# Changing a minibinder against YusV, step by step

The starting design was a 64-residue minibinder with three helices, modelled against YusV, a putative siderophore transport system ATP-binding protein from Rhodobacterales. All structures and binding effects described here were computed, not measured.

Target sequence: MIEIDNLRLTRGGAPVLYGIDLRIPAQGIIAIIGPNGAGKSTLLHTVAGLIAPDAGHVTIEGRNIHAMTEAERALHLSVLTQSQGAVPRLSVAELIAFGRWPHHRGRPGPQDRAAIAEAIDRFELKPLLDREVESLSGGQKQRAYVAMAYAQTTPWMLLDEPLAALDPKYTRDIMDRLRGLTDRTVLLVLHDLAVAAMYADWVVGLKHGRVHCAGPWREVVTSEVLSDLYGVPLEVTETSVIWA

Starting design: PEELVEAVREFYKENAGGLFKDLVASVEDMVEDYVEDNGEDEDLDPDDAYVAGMDAFHVLVIRR

Folding the sequences together gives this model.
């Protein structure tokens, strides 16, 4: 379980999180949704230990995430953020293997080889292993990065907009694979509400840096709740969200 | 070794588009240089310096 207590944060002198209180279960796919500027990525990055909060705290299994070192944190959660900088020229094989660094710190053993092999198999990357990551399609590239995060073998995977700029084929491919990871809990930022409706077991709806709704998707997400969250008429169906 | 960690971060900002093996080798050279430059410090463990430098590099590579 991730527990968040009165989490407050400013960025560039402006408030972004206004006292977040949440109890996020360690099971399934948890989607963070809400309008742009609601604080979704900021919340994810703060939970991941990438941004220090101004007040409050975040615990994973009873331990304060911000009191951990980066080395300790990397054994509890893996994080994929949106890329903002240059990427090293590396093969898919090198990328996945590098996901093991937190466990072996330069001295890889049988456990690391096994985790790498499992990640390659589960994400069907064997034909791509010798390819440079930058030569891949956006969908293949994202699959390789998710496989690296999986190879890290952490209870939690935190993914910031992992489907951005992907076409429907790659979006479905990634989400089907994430749903198949019964040995991981996935917390991710999604803007496609139809995808969230189809795949999310649990939801965090953010508006203006505050929790608008939180809980099992089927219990808390209604047409009224989503319409109020986004400020436009929306209709929630059993498998999608559409314009009303 | 905070100084080493900051040096790795600055190196990465300037060179991240390069070949991964070359970046790894450069970070390893930076660690070796750091250890040699601080060889008079008997409290400096070369293995701890290596881990610190490579942890800094790892964070930059995977924080995508």
């Amino acid at each position: 379980m991730i527990e968040i207590d009165n989490l407050r944060l400013t960025r560039g002198g402006a408030p972004v999180l206004y006292g977040i209180d949440l109890r996020i279960p360690a099971q399934g796919i948890i989607a963070i949704i809400g309008p742009n500027g609601a604080g979704k990525s900021t919340l994810l990055h703060t939970v991941a230990g990438l941004i220090a909060p101004d007040a409050g705290h975040v615990t994973i299994e009873g331990r304060n995430i911000h009191a951990m070192t980066e080395a300790e944190r990397a054994l509890h959660l893996s994080v994929l953020t949106q890329s903002q900088g240059a990427v090293p020229r590396l093969s898919v094989a090198e990328l996945i293997a590098f996901g093991r660094w937190p466990h072996h710190r330069g001295r890889p053993g049988p456990q690391d080889r096994a985790a790498i092999a499992e990640a390659i198999d589960r994400f069907e990357l064997k034909p791509l292993l010798d390819r440079e990551v930058e030569s891949l399609s956006g969908g293949q590239k994202q699959r390789a990065y998710v496989a690296m995060a999986y190879a890290q073998t952490t209870p939690w995977m935190l993914l910031d907009e992992p489907l951005a700029a992907l076409d429907p084929k790659y979006t479905r491919d990634i989400m089907d694979r994430l749903r198949g990871l019964t040995d991981r809990t996935v917390l991710l930022v999604l803007h496609d509400l139809a995808v969230a409706a189809m795949y999310a077991d649990w939801v965090v709806g953010l508006k203006h840096g505050r929790v608008h709704c939180a809980g099992p998707w089927r219990e808390v997400v209604t047409s009224e709740v989503l319409s109020d969250l986004y400020g436009v008429p929306l209709e929630v169906t059993e498998t999608s969200v559409i314009w009303a | 070794p905070e100084e080493l960690v900051e040096a790795v971060r600055e190196f990465y900002k300037e060179n991240a588009g390069g070949l991964f093996k070359d970046l790894v080798a450069s970070v390893e050279d930076m660690v070796e240089d750091y250890v040699e430059d601080n060889g008079e410090d008997e409290d400096l463990d070369p293995d701890d310096a290596y881990v610190a430098g490579m942890d800094a590099f790892h964070v930059l590579v995977i924080r995508r």

The binder's third helix laid Tyr50, Met54, Phe57, His58 and Val61 across a patch formed by target Phe98, Trp101 and Pro102. Binder Tyr12, Phe20 and Leu23 gathered around target Pro88, while the binder's last residue, Arg64, hydrogen-bonded to the target loop from Thr81 to Ser83.

## Step 1: Y12D, A16M, G17V and R64L

These changes made a poorer predicted binder than the starting design. Binder Tyr12 and Ala16 had rested on target Pro88 and Ala86, and Arg64 had held target Ser83. The variant could not be placed reliably, so lost packing is only a possible explanation.

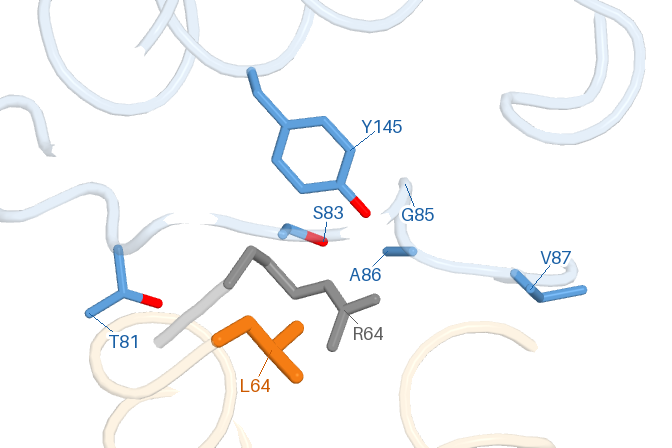
R64L, with the old side chain gray, the new one orange and target residues, including Thr81, Ser83 and Tyr145, blue. Each close-up shows one of several predicted models, with close polar atoms joined by dashes; the discussion ignores those that don't recur across predictions.

## Step 2: V59I and R64E

The pair was predicted to bind more weakly. It enlarged the binder side chain beside target Glu70 and reversed the charge of the one against target Ser83, Val87 and Tyr145. No dependable pose emerged to show which mattered.

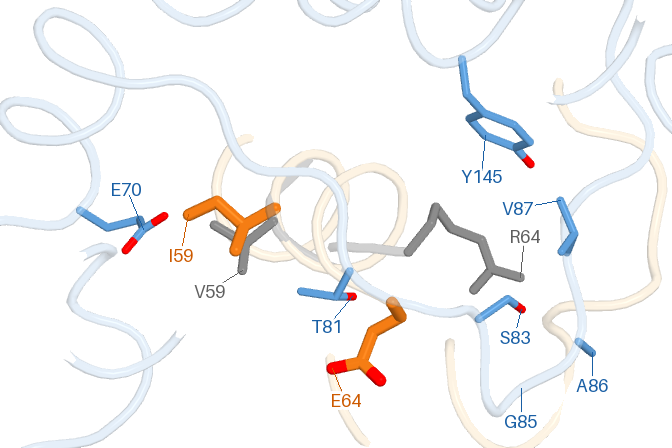
R64E and V59I, overlaid on the earlier pose near target Glu70, Ser83 and Tyr145.

## Step 3: M54R and I62V

The predicted effect was negative. Binder Met54 had lain against target Trp101, and Ile62 against target Met148. Adding charge at one site and shortening the other may have weakened hydrophobic packing, though the new placement was uncertain.

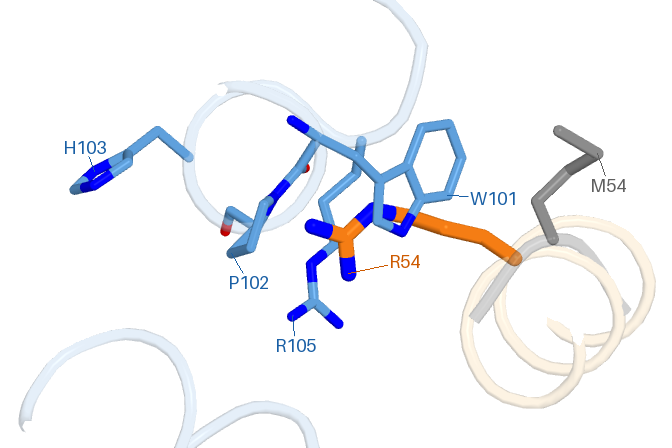
M54R, overlaid on the earlier pose near target Trp101, Pro102 and Arg105.

## Step 4: G17P and V59I

This variant was a poorer predicted binder. Binder Gly17 had grazed the target loop around Val87, and Val59 had met target Glu70. Proline restricts the backbone and might have distorted the binder's loop, but no reliable pose supported that idea.

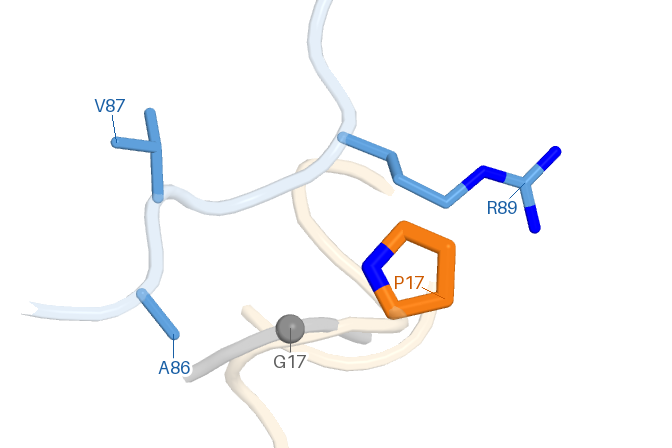
G17P, overlaid on the earlier pose beside target Ala86, Val87 and Arg89.

## Step 5: L19V, V51A, D55T and V61K

Together, these had a strongly negative predicted effect. Binder Asp55 had formed a hydrogen bond with target Trp101 and a salt bridge with target Arg105, which binder Val51 also touched. Threonine cannot keep that bridge, and V61K put a charge on a position that had faced target Phe98. Either could have hurt, although the pose was unresolved.

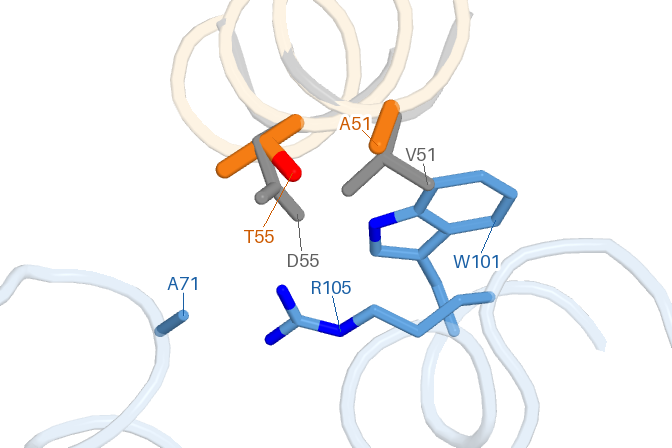
D55T and V51A, overlaid on the earlier pose near target Ala71, Trp101 and Arg105.

## Step 6: L19D, D47E, H58F and V59F

This combination was predicted to bind far more tightly and became the running best. Binder Phe58 kept histidine's contacts with target Phe98, Trp101 and Pro102, offering a less polar ring to that hydrophobic patch. Binder Phe59 reached target Ala74 as well as Glu70.

The longer Glu47 gave the binder a salt bridge to target Arg107, while Asp19, like leucine before it, only brushed target Arg89. Elsewhere, binder Lys21 paired with target Glu94, and Arg64 lost a backbone hydrogen bond to target Ser83. Fuller packing and new charge pairs plausibly helped, but no single change can take the credit.

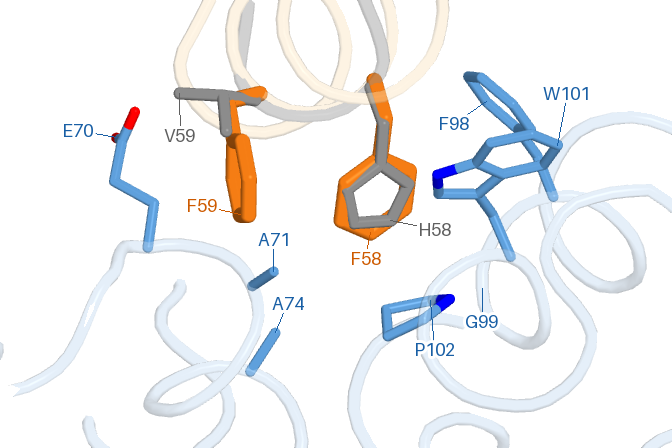
H58F and V59F among target Glu70, Ala74, Phe98, Trp101 and Pro102.

## Step 7: L60A

L60A gave a better predicted binder and was carried forward. Neither leucine nor alanine at this third-helix position touched the target consistently, so the contacts did not explain the gain.

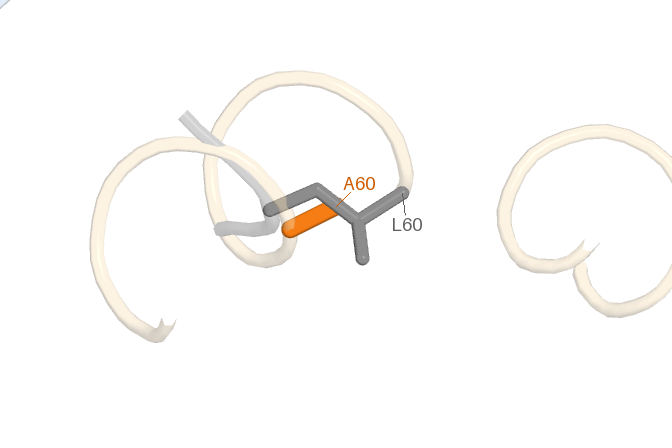
L60A, with no target residue close enough to draw.

## Step 8: L23V and M54F

Against the new running best, the predicted effect was negative. Binder Val23 no longer reached target Pro88 as leucine had, whereas Phe54 stayed on target Trp101. Binder Val61 also left that proline, and gains elsewhere, including binder Phe57 meeting it, apparently did not compensate.

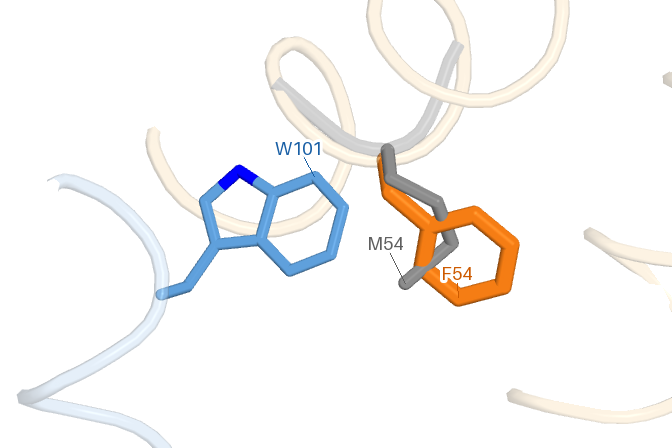
M54F beside target Trp101.

## Step 9: G17E, D19Q, M54L and F59Y

The result was a far poorer predicted binder. Binder Tyr59 added a hydrogen bond to the backbone of target Glu70, Gln19 leaned on target Arg89, and Leu54 remained on target Trp101. However, binder position 17 lost its backbone hydrogen bond to that arginine, and salt bridges from binder Lys21 and Arg63 to target Glu94 and Glu70 disappeared. Those losses may have outweighed the additions.

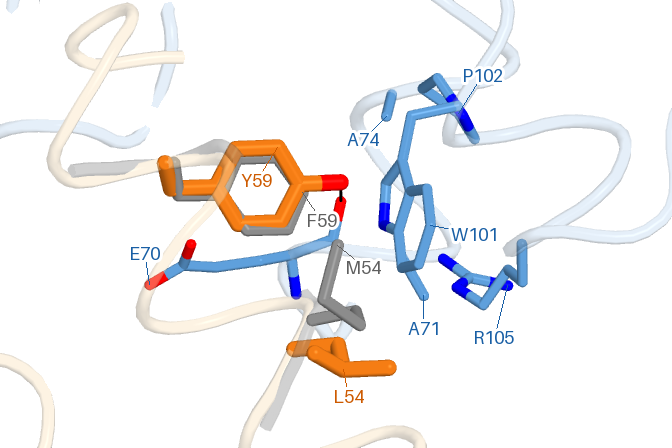
F59Y and M54L near target Glu70, Ala74 and Trp101.

## Step 10: F20E

With F20E alone, the design was predicted to bind far more weakly. In the binder's second helix, Phe20 had nestled among target Pro88, Leu90, Glu94 and Phe98 and shared a backbone hydrogen bond with target Arg89. Glutamate merely skimmed that arginine, probably because a carboxylate suits neither the hydrophobic site nor its acidic neighbour.

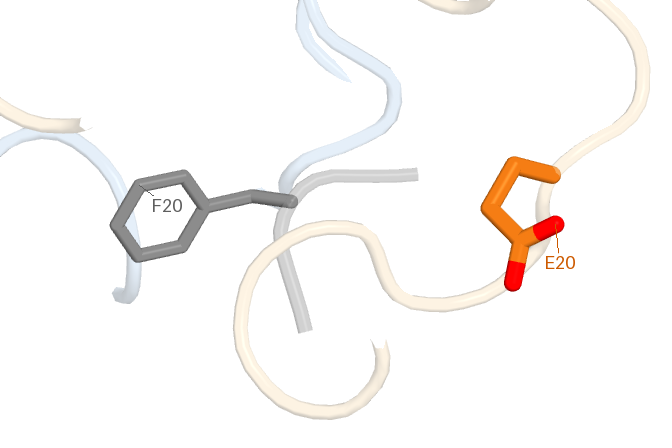
F20E, with the old binder overlaid on the new pose and no target residue close enough to draw.

## Step 11: Y50F and F58L

The predicted effect was strongly negative. Binder Phe50, lacking tyrosine's hydroxyl, lost steady contact with target Trp101. Binder Leu58 retained target Phe98 and Trp101 but not Pro102, suggesting that thinner coverage of this patch was costly.

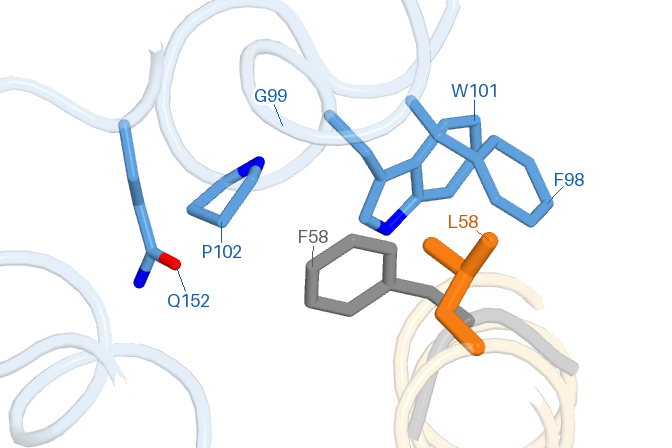
F58L near target Phe98, Trp101 and Pro102.

## Step 12: L23A and M54F

These changes produced a much poorer predicted binder. Binder Ala23 fell short of target Pro88, while Phe54 again met target Trp101. Step 8 differed only in having valine at position 23 and lost less, which suggests that hydrophobic bulk there mattered.

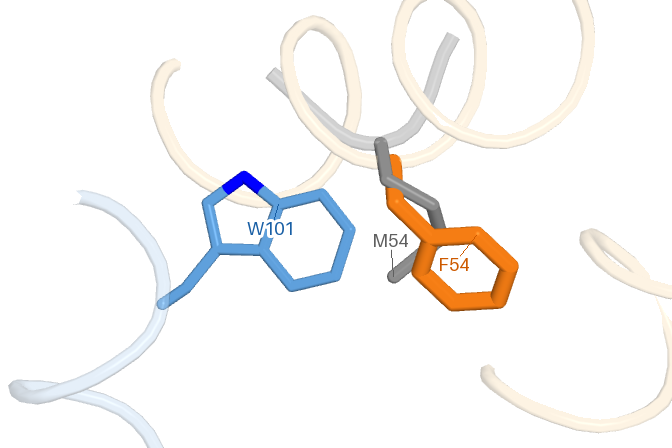
M54F next to target Trp101.

## Step 13: R64H

The predicted effect of R64H was about neutral, and it was not kept. In the running best, binder Arg64 simply rested against target Ser83, and histidine made only glancing contact with that loop. The terminal side chain seemed to contribute little by this stage.

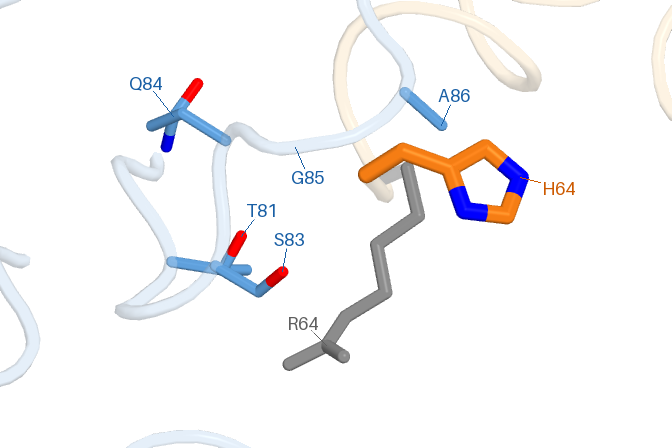
R64H beside target Thr81, Ser83 and Gln84.

## Step 14: F59M

The F59M variant was predicted to bind much more weakly. Binder Phe59 had covered target Glu70 and Ala74, and with methionine no trustworthy pose was found. A rigid ring may fit this helical surface better than a flexible chain, although tyrosine's ring did not rescue step 9.

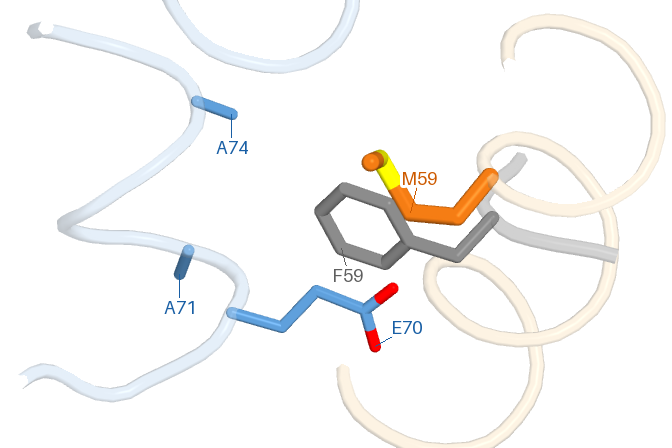
F59M near target Glu70, Ala71 and Ala74.

## Step 15: Y12W, A16S, V51F and R64V

This set had a large negative predicted effect. Binder Trp12 spread from target Pro88 onto Ala86 and Val87, while Ser16 loosened from that loop. Binder Phe51 stayed on target Arg105, and Val64 met target Thr81 and Val87. Despite some gains elsewhere, binder Tyr50 and Phe57 came off target Trp101 and Phe98, perhaps because the bulkier residues shifted the binder.

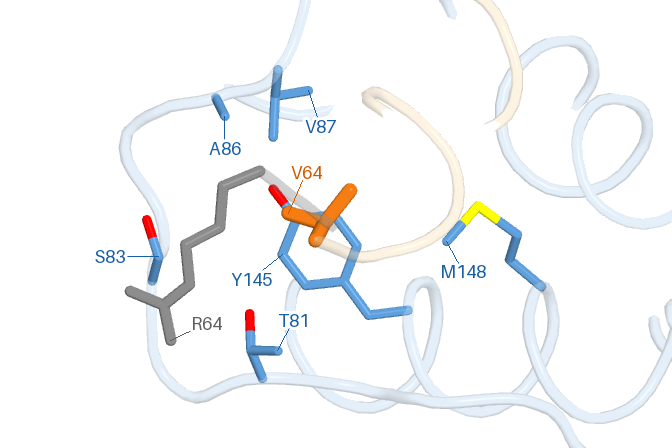
R64V near target Thr81, Ser83 and Val87, with the old binder overlaid on the new pose.

## Step 16: F20V and R63K

Predicted binding was essentially unchanged, so the running best stood. Binder Val20 preserved the packing against target Pro88, Leu90 and Phe98 and the backbone bond to Arg89. Binder Lys63 kept arginine's contacts with target Leu50 and Glu70 and added Val79. A smaller hydrophobic residue at position 20 thus appeared tolerable, at least alongside R63K.

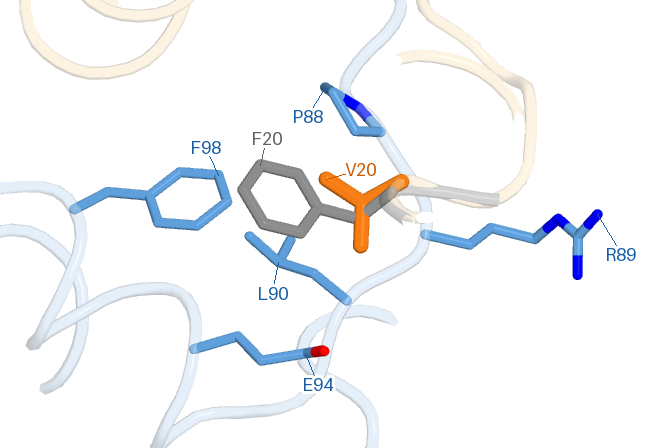
F20V among target Pro88, Arg89, Leu90, Glu94 and Phe98.

## Step 17: K21L, E47N, Y50L and F57Y

The variant was a far poorer predicted binder. It removed the binder charges that had paired with target Glu94 and Arg107 and altered the residues lying on target Trp101 and Phe98. Its placement was uncertain, and these possible causes could not be separated.

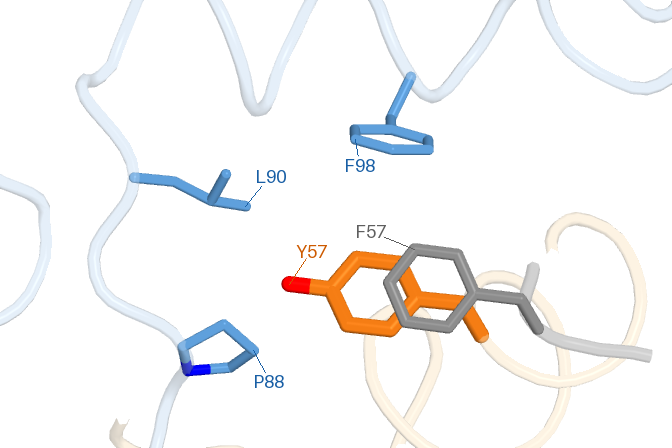
F57Y near target Pro88, Leu90 and Phe98.

## Step 18: D41E and R63Y

The predicted effect was positive, and both changes were kept. Binder Arg63 had touched target Leu50 and paired with Glu70, but sat near the like charge of target Arg73. Tyrosine gave up the salt bridge and lay against target Leu50 and Val79. Less repulsion and more hydrophobic contact may explain the gain, though D41E could have contributed without steadily touching the target.

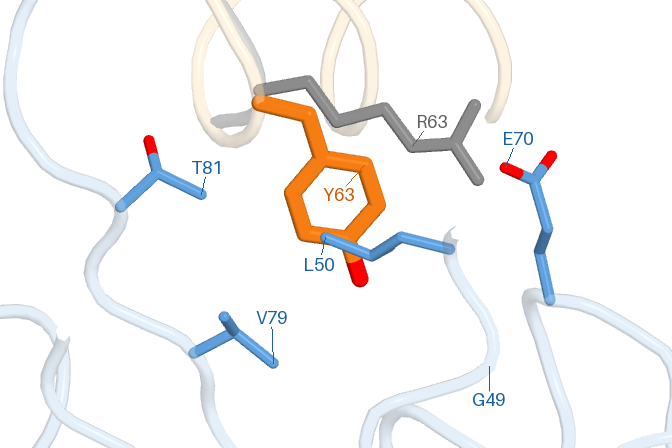
R63Y near target Leu50, Glu70 and Val79.

## The final design

The overall best, from step 18, carried L19D, D41E, D47E, H58F, V59F, L60A and R63Y. It was a far better predicted binder than the start, with a confidently modelled interface.

Final sequence: PEELVEAVREFYKENAGGDFKDLVASVEDMVEDYVEDNGEEEDLDPEDAYVAGMDAFFFAVIYR

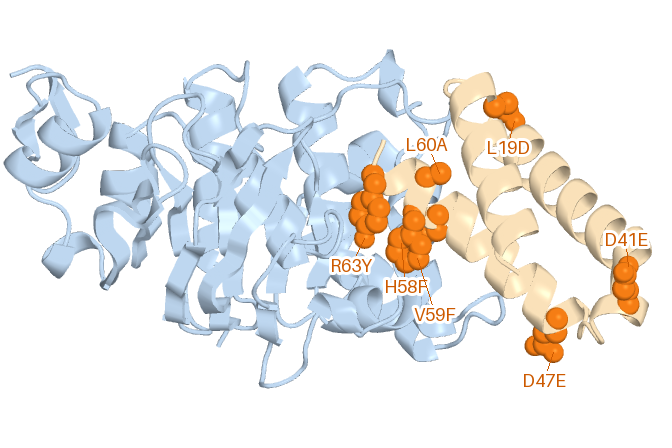
The final complex, with the target pale blue, the binder pale orange and side chains that differ from the start as orange spheres.

## What the predictions favored

The predictions favored broad hydrophobic coverage of target Phe98, Trp101 and Pro102 by binder Tyr50, Met54, Phe57, Phe58 and Val61. Around target Pro88, they favored a hydrophobic residue at binder position 20 and the reach of Leu23. Binder Phe59 suited the target helix at Glu70 and Ala74, Tyr63 suited target Leu50 and Val79, and alanine outperformed leucine at binder position 60.

The best design also paired binder Lys21, Glu47 and Asp55 with target Glu94, Arg107 and Arg105, although none of these bridges was tested alone.

The clearest things to avoid in the binder were glutamate at position 20 and methionine at 59. Combined changes also argued, less directly, against shortening Leu23, losing the ring at 58, replacing Gly17 or removing the paired charges.